# Nanobody variants against a Pseudodesulfovibrio DUF3088 protein

Target, a DUF3088 domain-containing protein from Pseudodesulfovibrio: MKDILFLLRGDFTKDTIGPFYCPDCIALEGILSYFPELREKINVVYVDYDQPRKALVDVLGEENQSCPALVLANPAQAGGLGITVKKSQFRSFLDDQKDILHYLHQIHGTSRAAS

Starting nanobody (each chain is numbered sequentially, without an antibody scheme): DVQLVESGGGLVQAGGSLRLSCAASGFTVGDYFMYWGRQAPGKGREWVSGIYYEEDQAAYASSVKGRFTISRDNAKNTLYLQMNNLKPEDTALYYCVKEDFVDDEDDYHKRLFLYWGQGTQVTVSS

This is the structural model for those sequences.
Amino acid sequence: MKDILFLLRGDFTKDTIGPFYCPDCIALEGILSYFPELREKINVVYVDYDQPRKALVDVLGEENQSCPALVLANPAQAGGLGITVKKSQFRSFLDDQKDILHYLHQIHGTSRAAS
Amino acid sequence: DVQLVESGGGLVQAGGSLRLSCAASGFTVGDYFMYWGRQAPGKGREWVSGIYYEEDQAAYASSVKGRFTISRDNAKNTLYLQMNNLKPEDTALYYCVKEDFVDDEDDYHKRLFLYWGQGTQVTVSS
Repeated sequence: MKDILFLLRGDFTKDTIGPFYCPDCIALEGILSYFPELREKINVVYVDYDQPRKALVDVLGEENQSCPALVLANPAQAGGLGITVKKSQFRSFLDDQKDILHYLHQIHGTSRAAS
Repeated sequence: DVQLVESGGGLVQAGGSLRLSCAASGFTVGDYFMYWGRQAPGKGREWVSGIYYEEDQAAYASSVKGRFTISRDNAKNTLYLQMNNLKPEDTALYYCVKEDFVDDEDDYHKRLFLYWGQGTQVTVSS
């Protein structure tokens, strides 16, 4: 069973204005570009900007639709990493981009951000 | 083909117990995140309980915690929900769900796909 990384799909509009990209998601896209083998270790799922974001709702409920989000297959692996693990009744997840990058570094061996 | 067949529902008095089963075929239940959901008439879906495959850790909705117990039997390829101290508010169609990830445009992009059983009705009378 693999972790699920939810990202906002490429460019999108907000209130008929755009195009935009998600600044927090772009760091994860950069890591996926540098470490393409990561796509074999986790499930990377793209969602459109407009809510409800069906895939996120199906996994985390209506209250937790932010991206990026990393849903943990094994929540115990996040223990002792100094990151904030949230719960959605019965799923554990990370919704902070820096915590997600730290987790990926520790668990999947991606590089750390400089500075 | 993935199939999920729920059974064990029925009519029961408040305070009673039922045990639901979800017989799975086409995959191994221990390899995927699976959960029980329920839906009462005219209401949205509610997540009831899920189980993590490597840790045997279970999670429960606050409305059922302490009354319901999720489990699995990998030898029988079956997911269970033991429901104790049933209340009229527990009346719903109960279904098991399997998460999967399928190629979207190519093997680079994934989408979430949910396999659902047809459900088993639980009706709790006062």

All structures and outcomes here were computed, and none was measured in an experiment.

## CDR2 and CDR3 near the target's N-terminus and strand

Predicted binding after the CDR2 swap Tyr53→Pro was about unchanged. Tyr53 had rested against target Met1 and hydrogen-bonded to its backbone. Proline kept only the packing, which suggested the bond was dispensable. The starting design remained the incumbent.

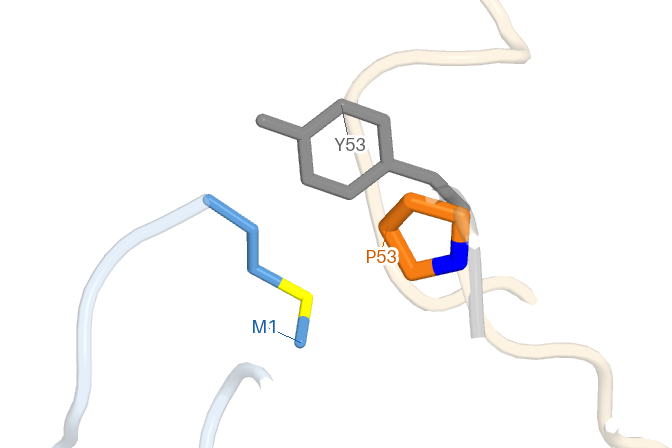
Binder Tyr53→Pro beside target Met1, with the old side chain gray, the new one orange and target residues blue. The close-ups each come from a single predicted structure, whose polar contacts are dashed; the text goes by what most predictions agree on, which may be fewer bonds.

Carrying Lys110→Tyr in CDR3, the binder was predicted to bind far worse than the incumbent. Lys110 had lain against target Val44, pairing with it backbone to backbone. The variant could not be placed reliably, so no new contacts were available to explain the loss.

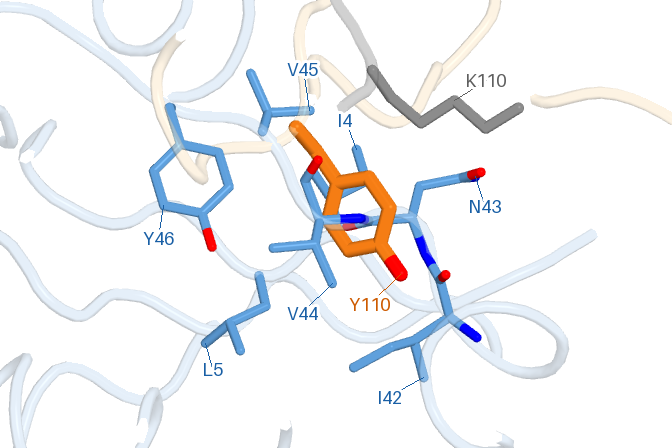
Lys110→Tyr laid onto the earlier pose, near target Ile4, Leu5 and Ile42 through Tyr46.

The neighbouring swap, His109→Ser, enhanced predicted binding and became the incumbent. Serine still touched target Tyr46, while binder Tyr108 now reached that ring too and binder Lys110 met target Asn43. The smaller side chain may have let CDR3 settle closer to the strand.

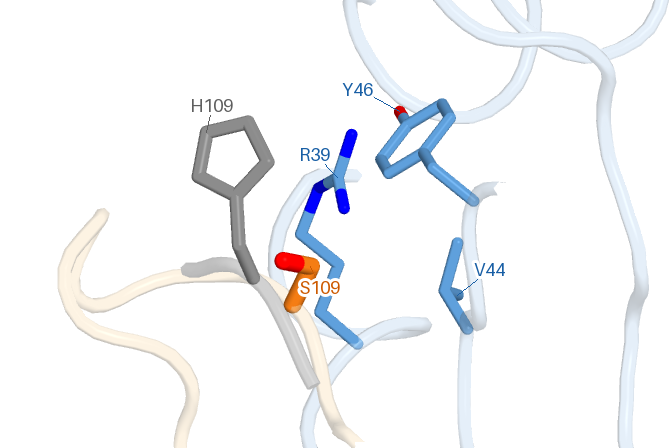
His109→Ser with target Arg39, Val44 and Tyr46.

Through Asp56→Asn, Gln57→Glu and Lys110→Tyr together, computed affinity fell sharply. Neither CDR2 residue had held a steady contact, whereas Lys110 had met target Asn43 and Val44. Again no dependable pose emerged. Tyr110 was the likeliest cause, having done the same alone.

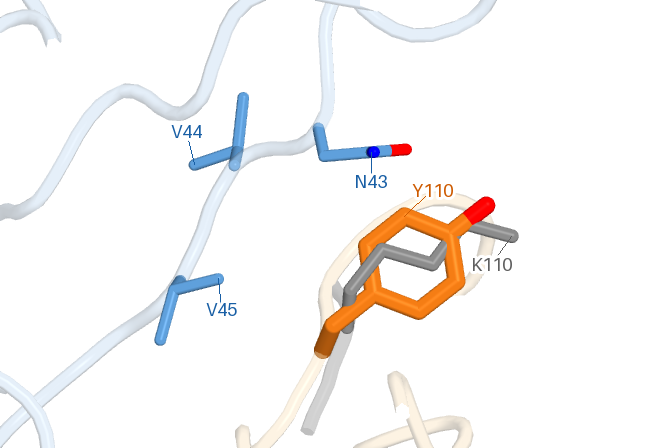
Lys110→Tyr with target Asn43, Val44 and Val45.

With Tyr52→Leu, Phe101→Ser and Tyr108→Val present, the modelled hold loosened greatly. Tyr52 had engaged target Pro75 and the Phe90 backbone, Phe101 had covered target Ile4, Asn43 and Val45, and Tyr108 had met target Arg39 and Tyr46. The variant's placement was uncertain. Removing so much aromatic surface plausibly cost it, but no single swap could be blamed.

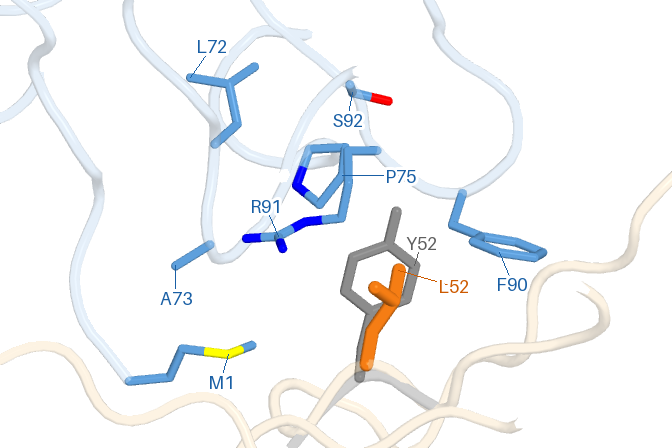
Tyr52→Leu laid onto the earlier pose, near target Met1, Leu72, Ala73, Pro75 and Phe90 through Ser92.

## The CDR3 flanks and CDR2

The effect of Asp56→Asn with Leu114→Met was favorable for predicted binding, and the pair was carried forward. Binder position 56 still had no steady partner. In CDR3, Leu114 had touched target Asp58, and the longer, flexible methionine also reached Val59.

Elsewhere, binder Trp47 gained a hydrogen bond to the target Asp58 backbone, binder Asp104 formed a salt bridge with target Arg9, and binder Leu112 met target Phe6, although binder Tyr108 left target Tyr46. Methionine offered the more direct explanation, but it was not tested alone.

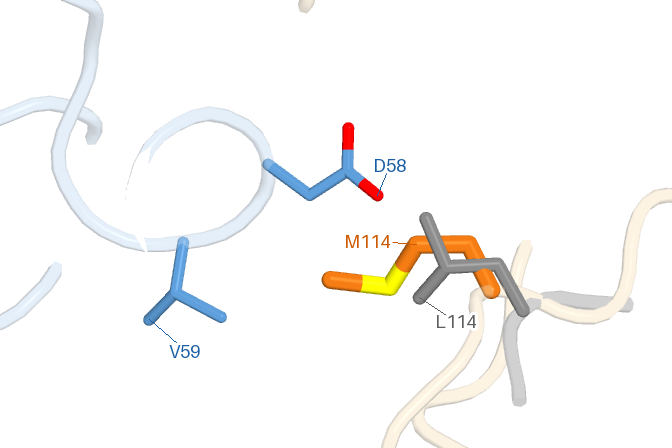
Leu114→Met with target Asp58 and Val59.

After Gln57→Glu and Tyr108→Leu, predicted binding stayed about level, and the incumbent stood. Glutamate gave up a faint contact with target Pro75. Leucine kept both the packing and the backbone hydrogen bond that Tyr108 had made with target Arg39, so an aromatic ring seemed unnecessary there.

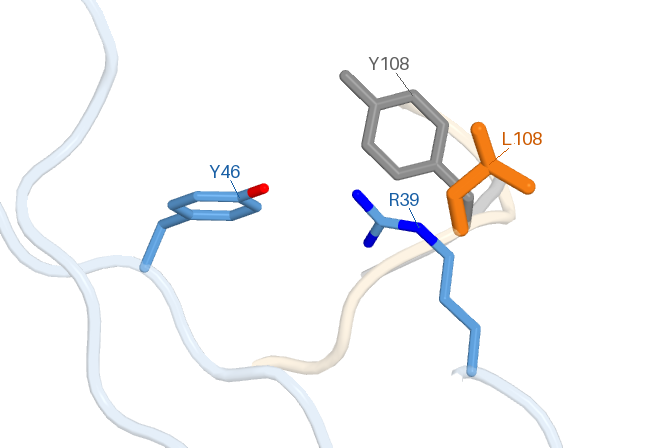
Tyr108→Leu with target Arg39 and Tyr46.

Carrying Lys110→Tyr alone, this incumbent was predicted to bind far worse. Tyrosine retained lysine's contacts with target Asn43 and Val44 and added backbone pairing with target Tyr46. However, the binder shifted: its Phe33 left target Phe90 and Arg91, and its Trp47 lost the bond to target Asp58. The local gain apparently came at the expense of the wider fit.

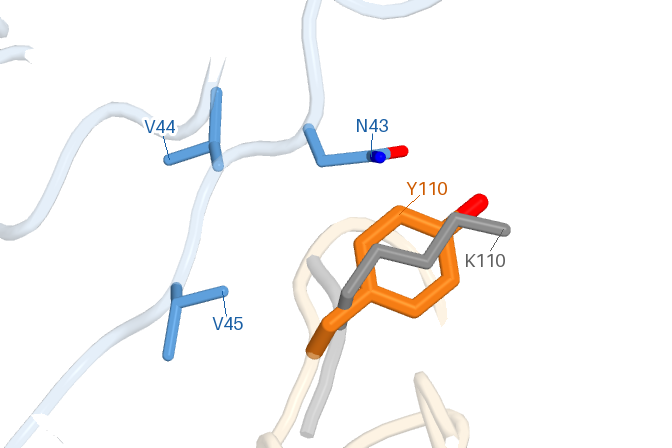
Lys110→Tyr beside target Asn43, Val44 and Val45.

The Tyr53→Ala variant showed greatly diminished computed binding. Tyr53 had packed against target Met1 and Ala73, and alanine reached neither. The pose moved, with the same losses at binder Phe33 and Trp47. Since proline had been tolerated, keeping contact with target Met1 seemed more important than having tyrosine itself.

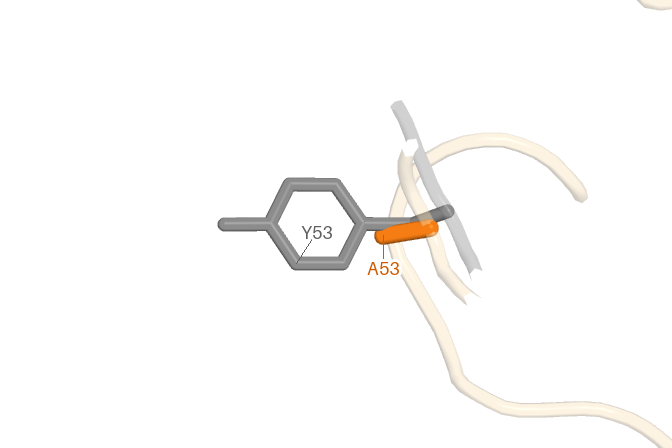
Tyr53→Ala, with the old binder laid onto the new pose and no target residue close enough to draw.

Through Gln57→Glu and Lys110→Tyr, predicted affinity dropped steeply. Glu57 lost the slight touch on target Pro75, and Tyr110 again extended the backbone pairing to target Tyr46. The binder shifted, and new packing of its Arg45 against target Gln89 and Phe90 did not appear to offset the contacts lost by its Phe33 and Trp47. This resembled Tyr110 alone.

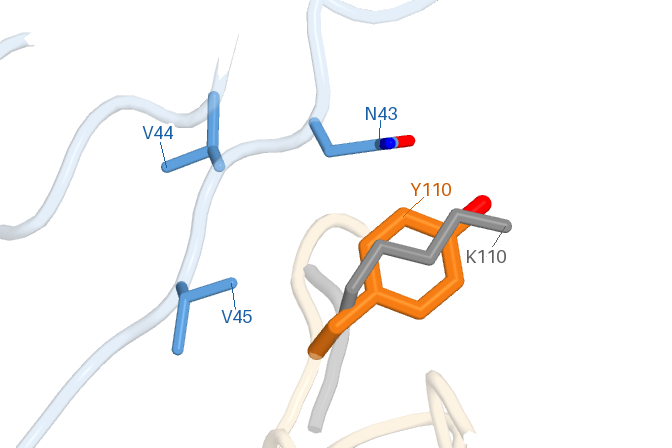
Lys110→Tyr near target Asn43, Val44 and Val45.

## CDR1, CDR2 and the surface around target Phe90

With Phe33→Val in CDR1, the predicted hold weakened greatly. The phenyl ring had spanned target Met1, Phe90 and Arg91, while valine made no steady contact, probably because it was too short. The binder moved, and its Tyr52 lost target Pro75 and the bond to the Phe90 backbone.

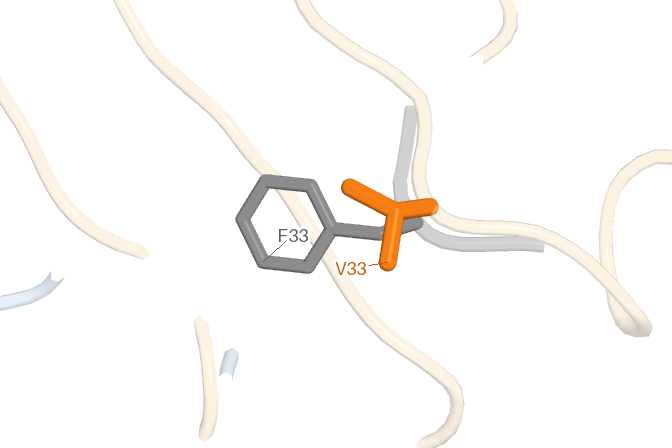
Phe33→Val, with the old binder laid onto the new pose and no target residue near enough to show.

The CDR2 swap Ala59→Gly was roughly neutral for predicted binding and was not kept. Alanine's methyl group had rested on target Phe90, which glycine only grazed. Binder Tyr35 gained a hydrogen bond to target Arg91, perhaps compensating, and binder Leu112 traded target Phe6 for Val59.

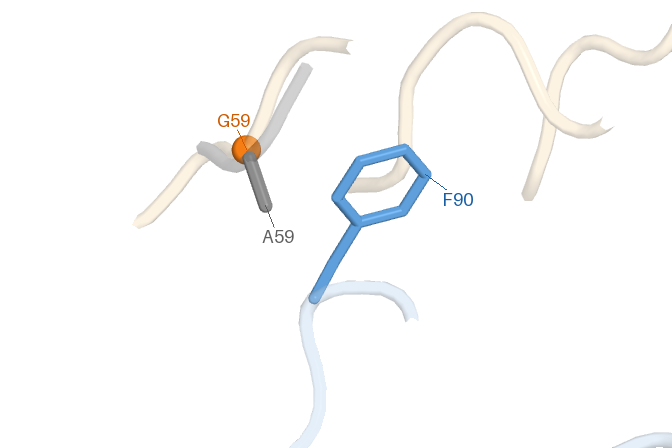
Ala59→Gly beside target Phe90.

After Tyr53→Arg, modelled binding was greatly reduced. Arginine held neither of tyrosine's partners, target Met1 and Ala73. In the shifted pose, binder Phe33 left target Phe90 and binder Tyr52 left target Pro75. Length alone was evidently insufficient, and this nonpolar spot seemed to suit a ring better than a charged chain.

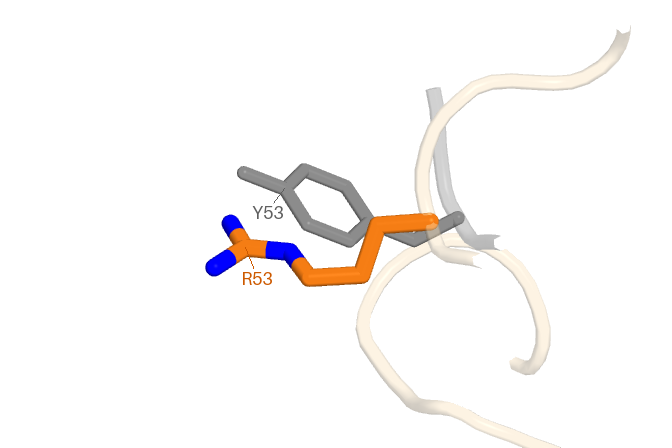
Tyr53→Arg, with the old binder laid onto the new pose and no target residue within drawing range.

Carrying Val29→Phe, Gln57→Glu and Tyr108→Leu, the binder was predicted to bind better and became the incumbent. Position 29 in CDR1 had no steady target contact before or after, and position 57 still only brushed target Pro75. Leu108 stayed against target Arg39 without the backbone bond, and binder Tyr52 lost its bond to target Phe90.

These contacts did not explain the gain. The other two swaps had been neutral together on the same incumbent, which pointed to Phe29, possibly acting through the shape of CDR1 and possibly needing its companions.

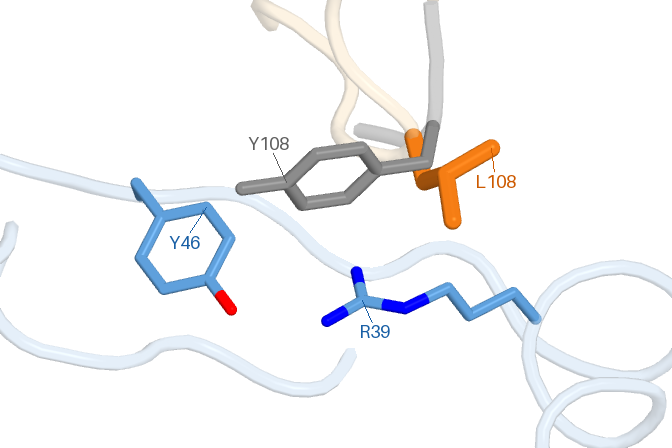
Tyr108→Leu near target Arg39 and Tyr46.

The Phe33→Arg variant had much weaker predicted binding. Phenylalanine had packed against target Phe90 and Arg91, whereas arginine touched target Met1 and brought its positive charge close to Arg91. Binder Tyr52 also lost target Ala73 and its bond to the Ser92 backbone. As with valine, losing the ring probably mattered, here compounded by repulsion.

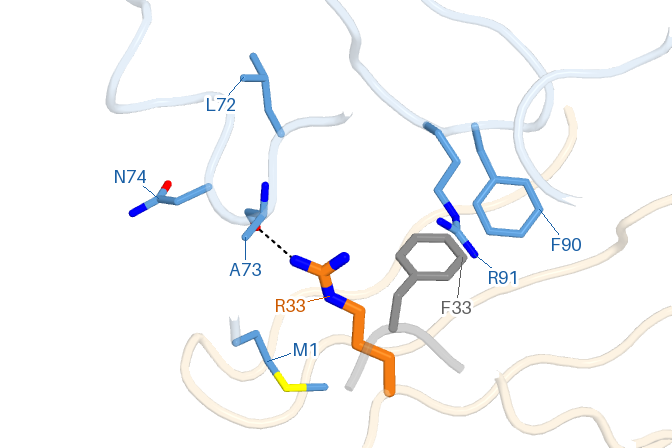
Phe33→Arg with target Met1, Leu72, Ala73, Asn74, Phe90 and Arg91.

## CDR3 along target Arg39 to Tyr46

Through Leu108→Gly, computed affinity held roughly steady, and the incumbent stayed. Leucine's packing against target Arg39 dwindled to a faint touch, and binder Arg111 drew near the like-charged target Arg9. With tyrosine, leucine and glycine all tolerated, this side chain appeared to contribute little.

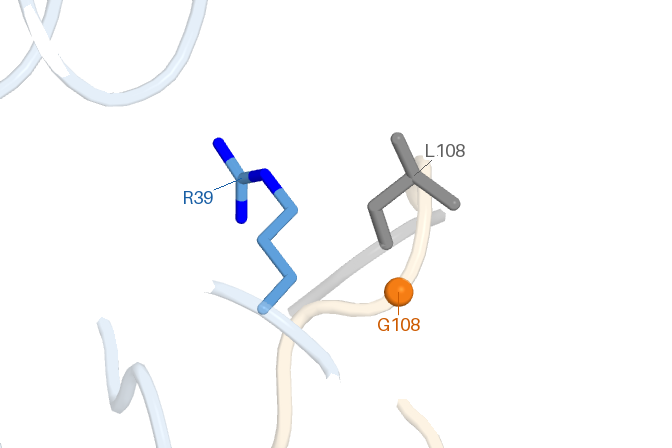
Leu108→Gly beside target Arg39.

With Lys110→Tyr on this incumbent, the predicted hold tightened, and the swap was kept. Lysine had paired only with the target Val44 backbone. Tyrosine preserved that pairing, extended it to target Tyr46 and packed against target Asn43. Binder Arg111 gained a salt bridge with target Asp48, though it also sat near target Arg9.

This time the pose held, and binder Phe33 stayed on target Phe90 and Arg91. The intervening swaps at binder positions 29, 57 and 108 may have let the loop accommodate tyrosine. Glu57 without the other two had not been enough.

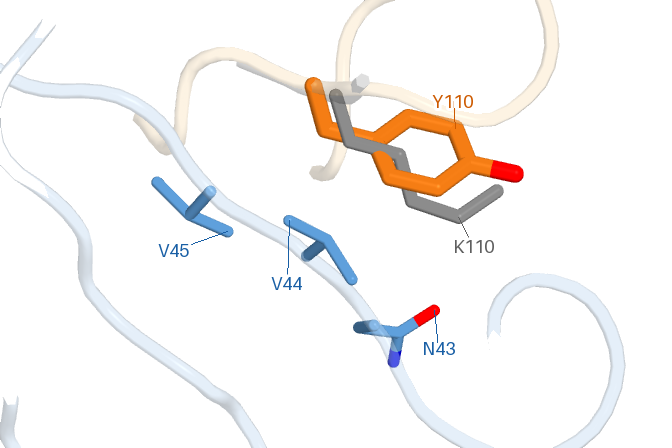
Lys110→Tyr alongside target Asn43, Val44 and Val45.

The effect of Tyr53→Pro with Tyr110→Lys was unfavorable for predicted binding, and the pair was dropped. Proline kept the contact with target Met1, but lysine lost target Asn43 and the Tyr46 backbone pairing. The salt bridge from binder Arg111 to target Asp48 also disappeared. Since proline had earlier been neutral, the return to lysine was the likelier cause.

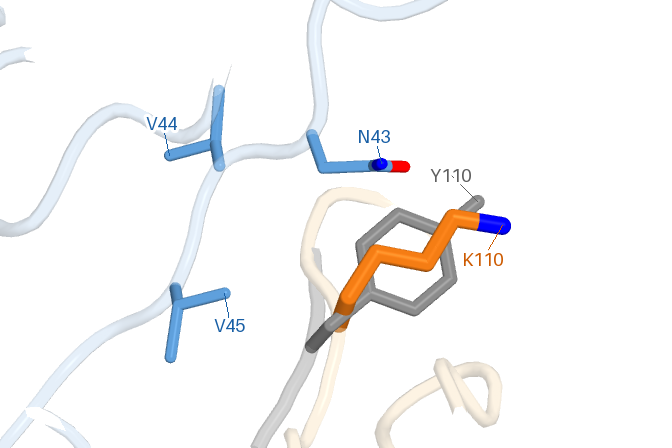
Tyr110→Lys with target Asn43, Val44 and Val45.

## The whole interface

The best design carried Val29→Phe, Asp56→Asn, Gln57→Glu, Tyr108→Leu, His109→Ser, Lys110→Tyr and Leu114→Met. It was predicted to bind far better than the start, with a confidently modelled interface.

Final sequence: DVQLVESGGGLVQAGGSLRLSCAASGFTFGDYFMYWGRQAPGKGREWVSGIYYEENEAAYASSVKGRFTISRDNAKNTLYLQMNNLKPEDTALYYCVKEDFVDDEDDLSYRLFMYWGQGTQVTVSS

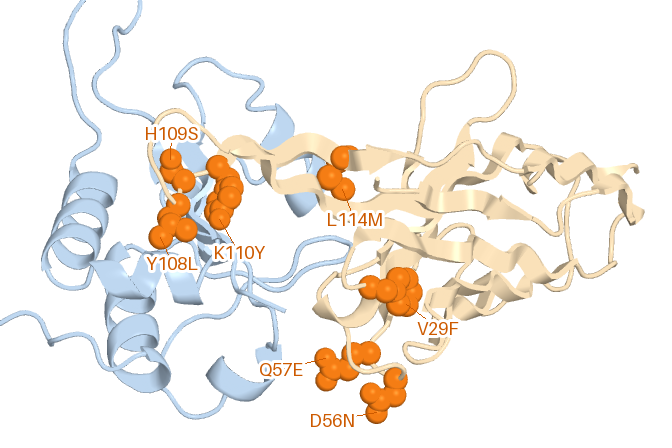
The final complex, with the target pale blue, the binder pale orange and side chains that differ from the start as orange spheres.

The predictions favored a binder that held both the target's Phe90 region and its strand around Val44. At the former, they favored phenylalanine at binder position 33 and a ring, tyrosine or proline, at 53 against target Met1. Binder Tyr35 and Trp47 also covered target Phe90, Tyr52 lay against target Pro75, and Glu99 paired with target Arg91, though none of these was varied alone.

Along the strand, the favored CDR3 had a small serine at 109 and backbone pairing from 110. Its Phe101 and Leu112 supplied nonpolar packing against target Ile4 and Val45, Met114 met target Asp58, and Asp104 and Arg111 complemented target Arg9 and Asp48. Binder positions 59 and 108 tolerated glycine.

The predictions disfavored valine or arginine at binder position 33, alanine or arginine at 53, and stripping several interface aromatics at once. Tyrosine at 110 was favored only in the background containing Phe29, Glu57 and Leu108, where it engaged the strand without pulling Phe33 away from target Phe90.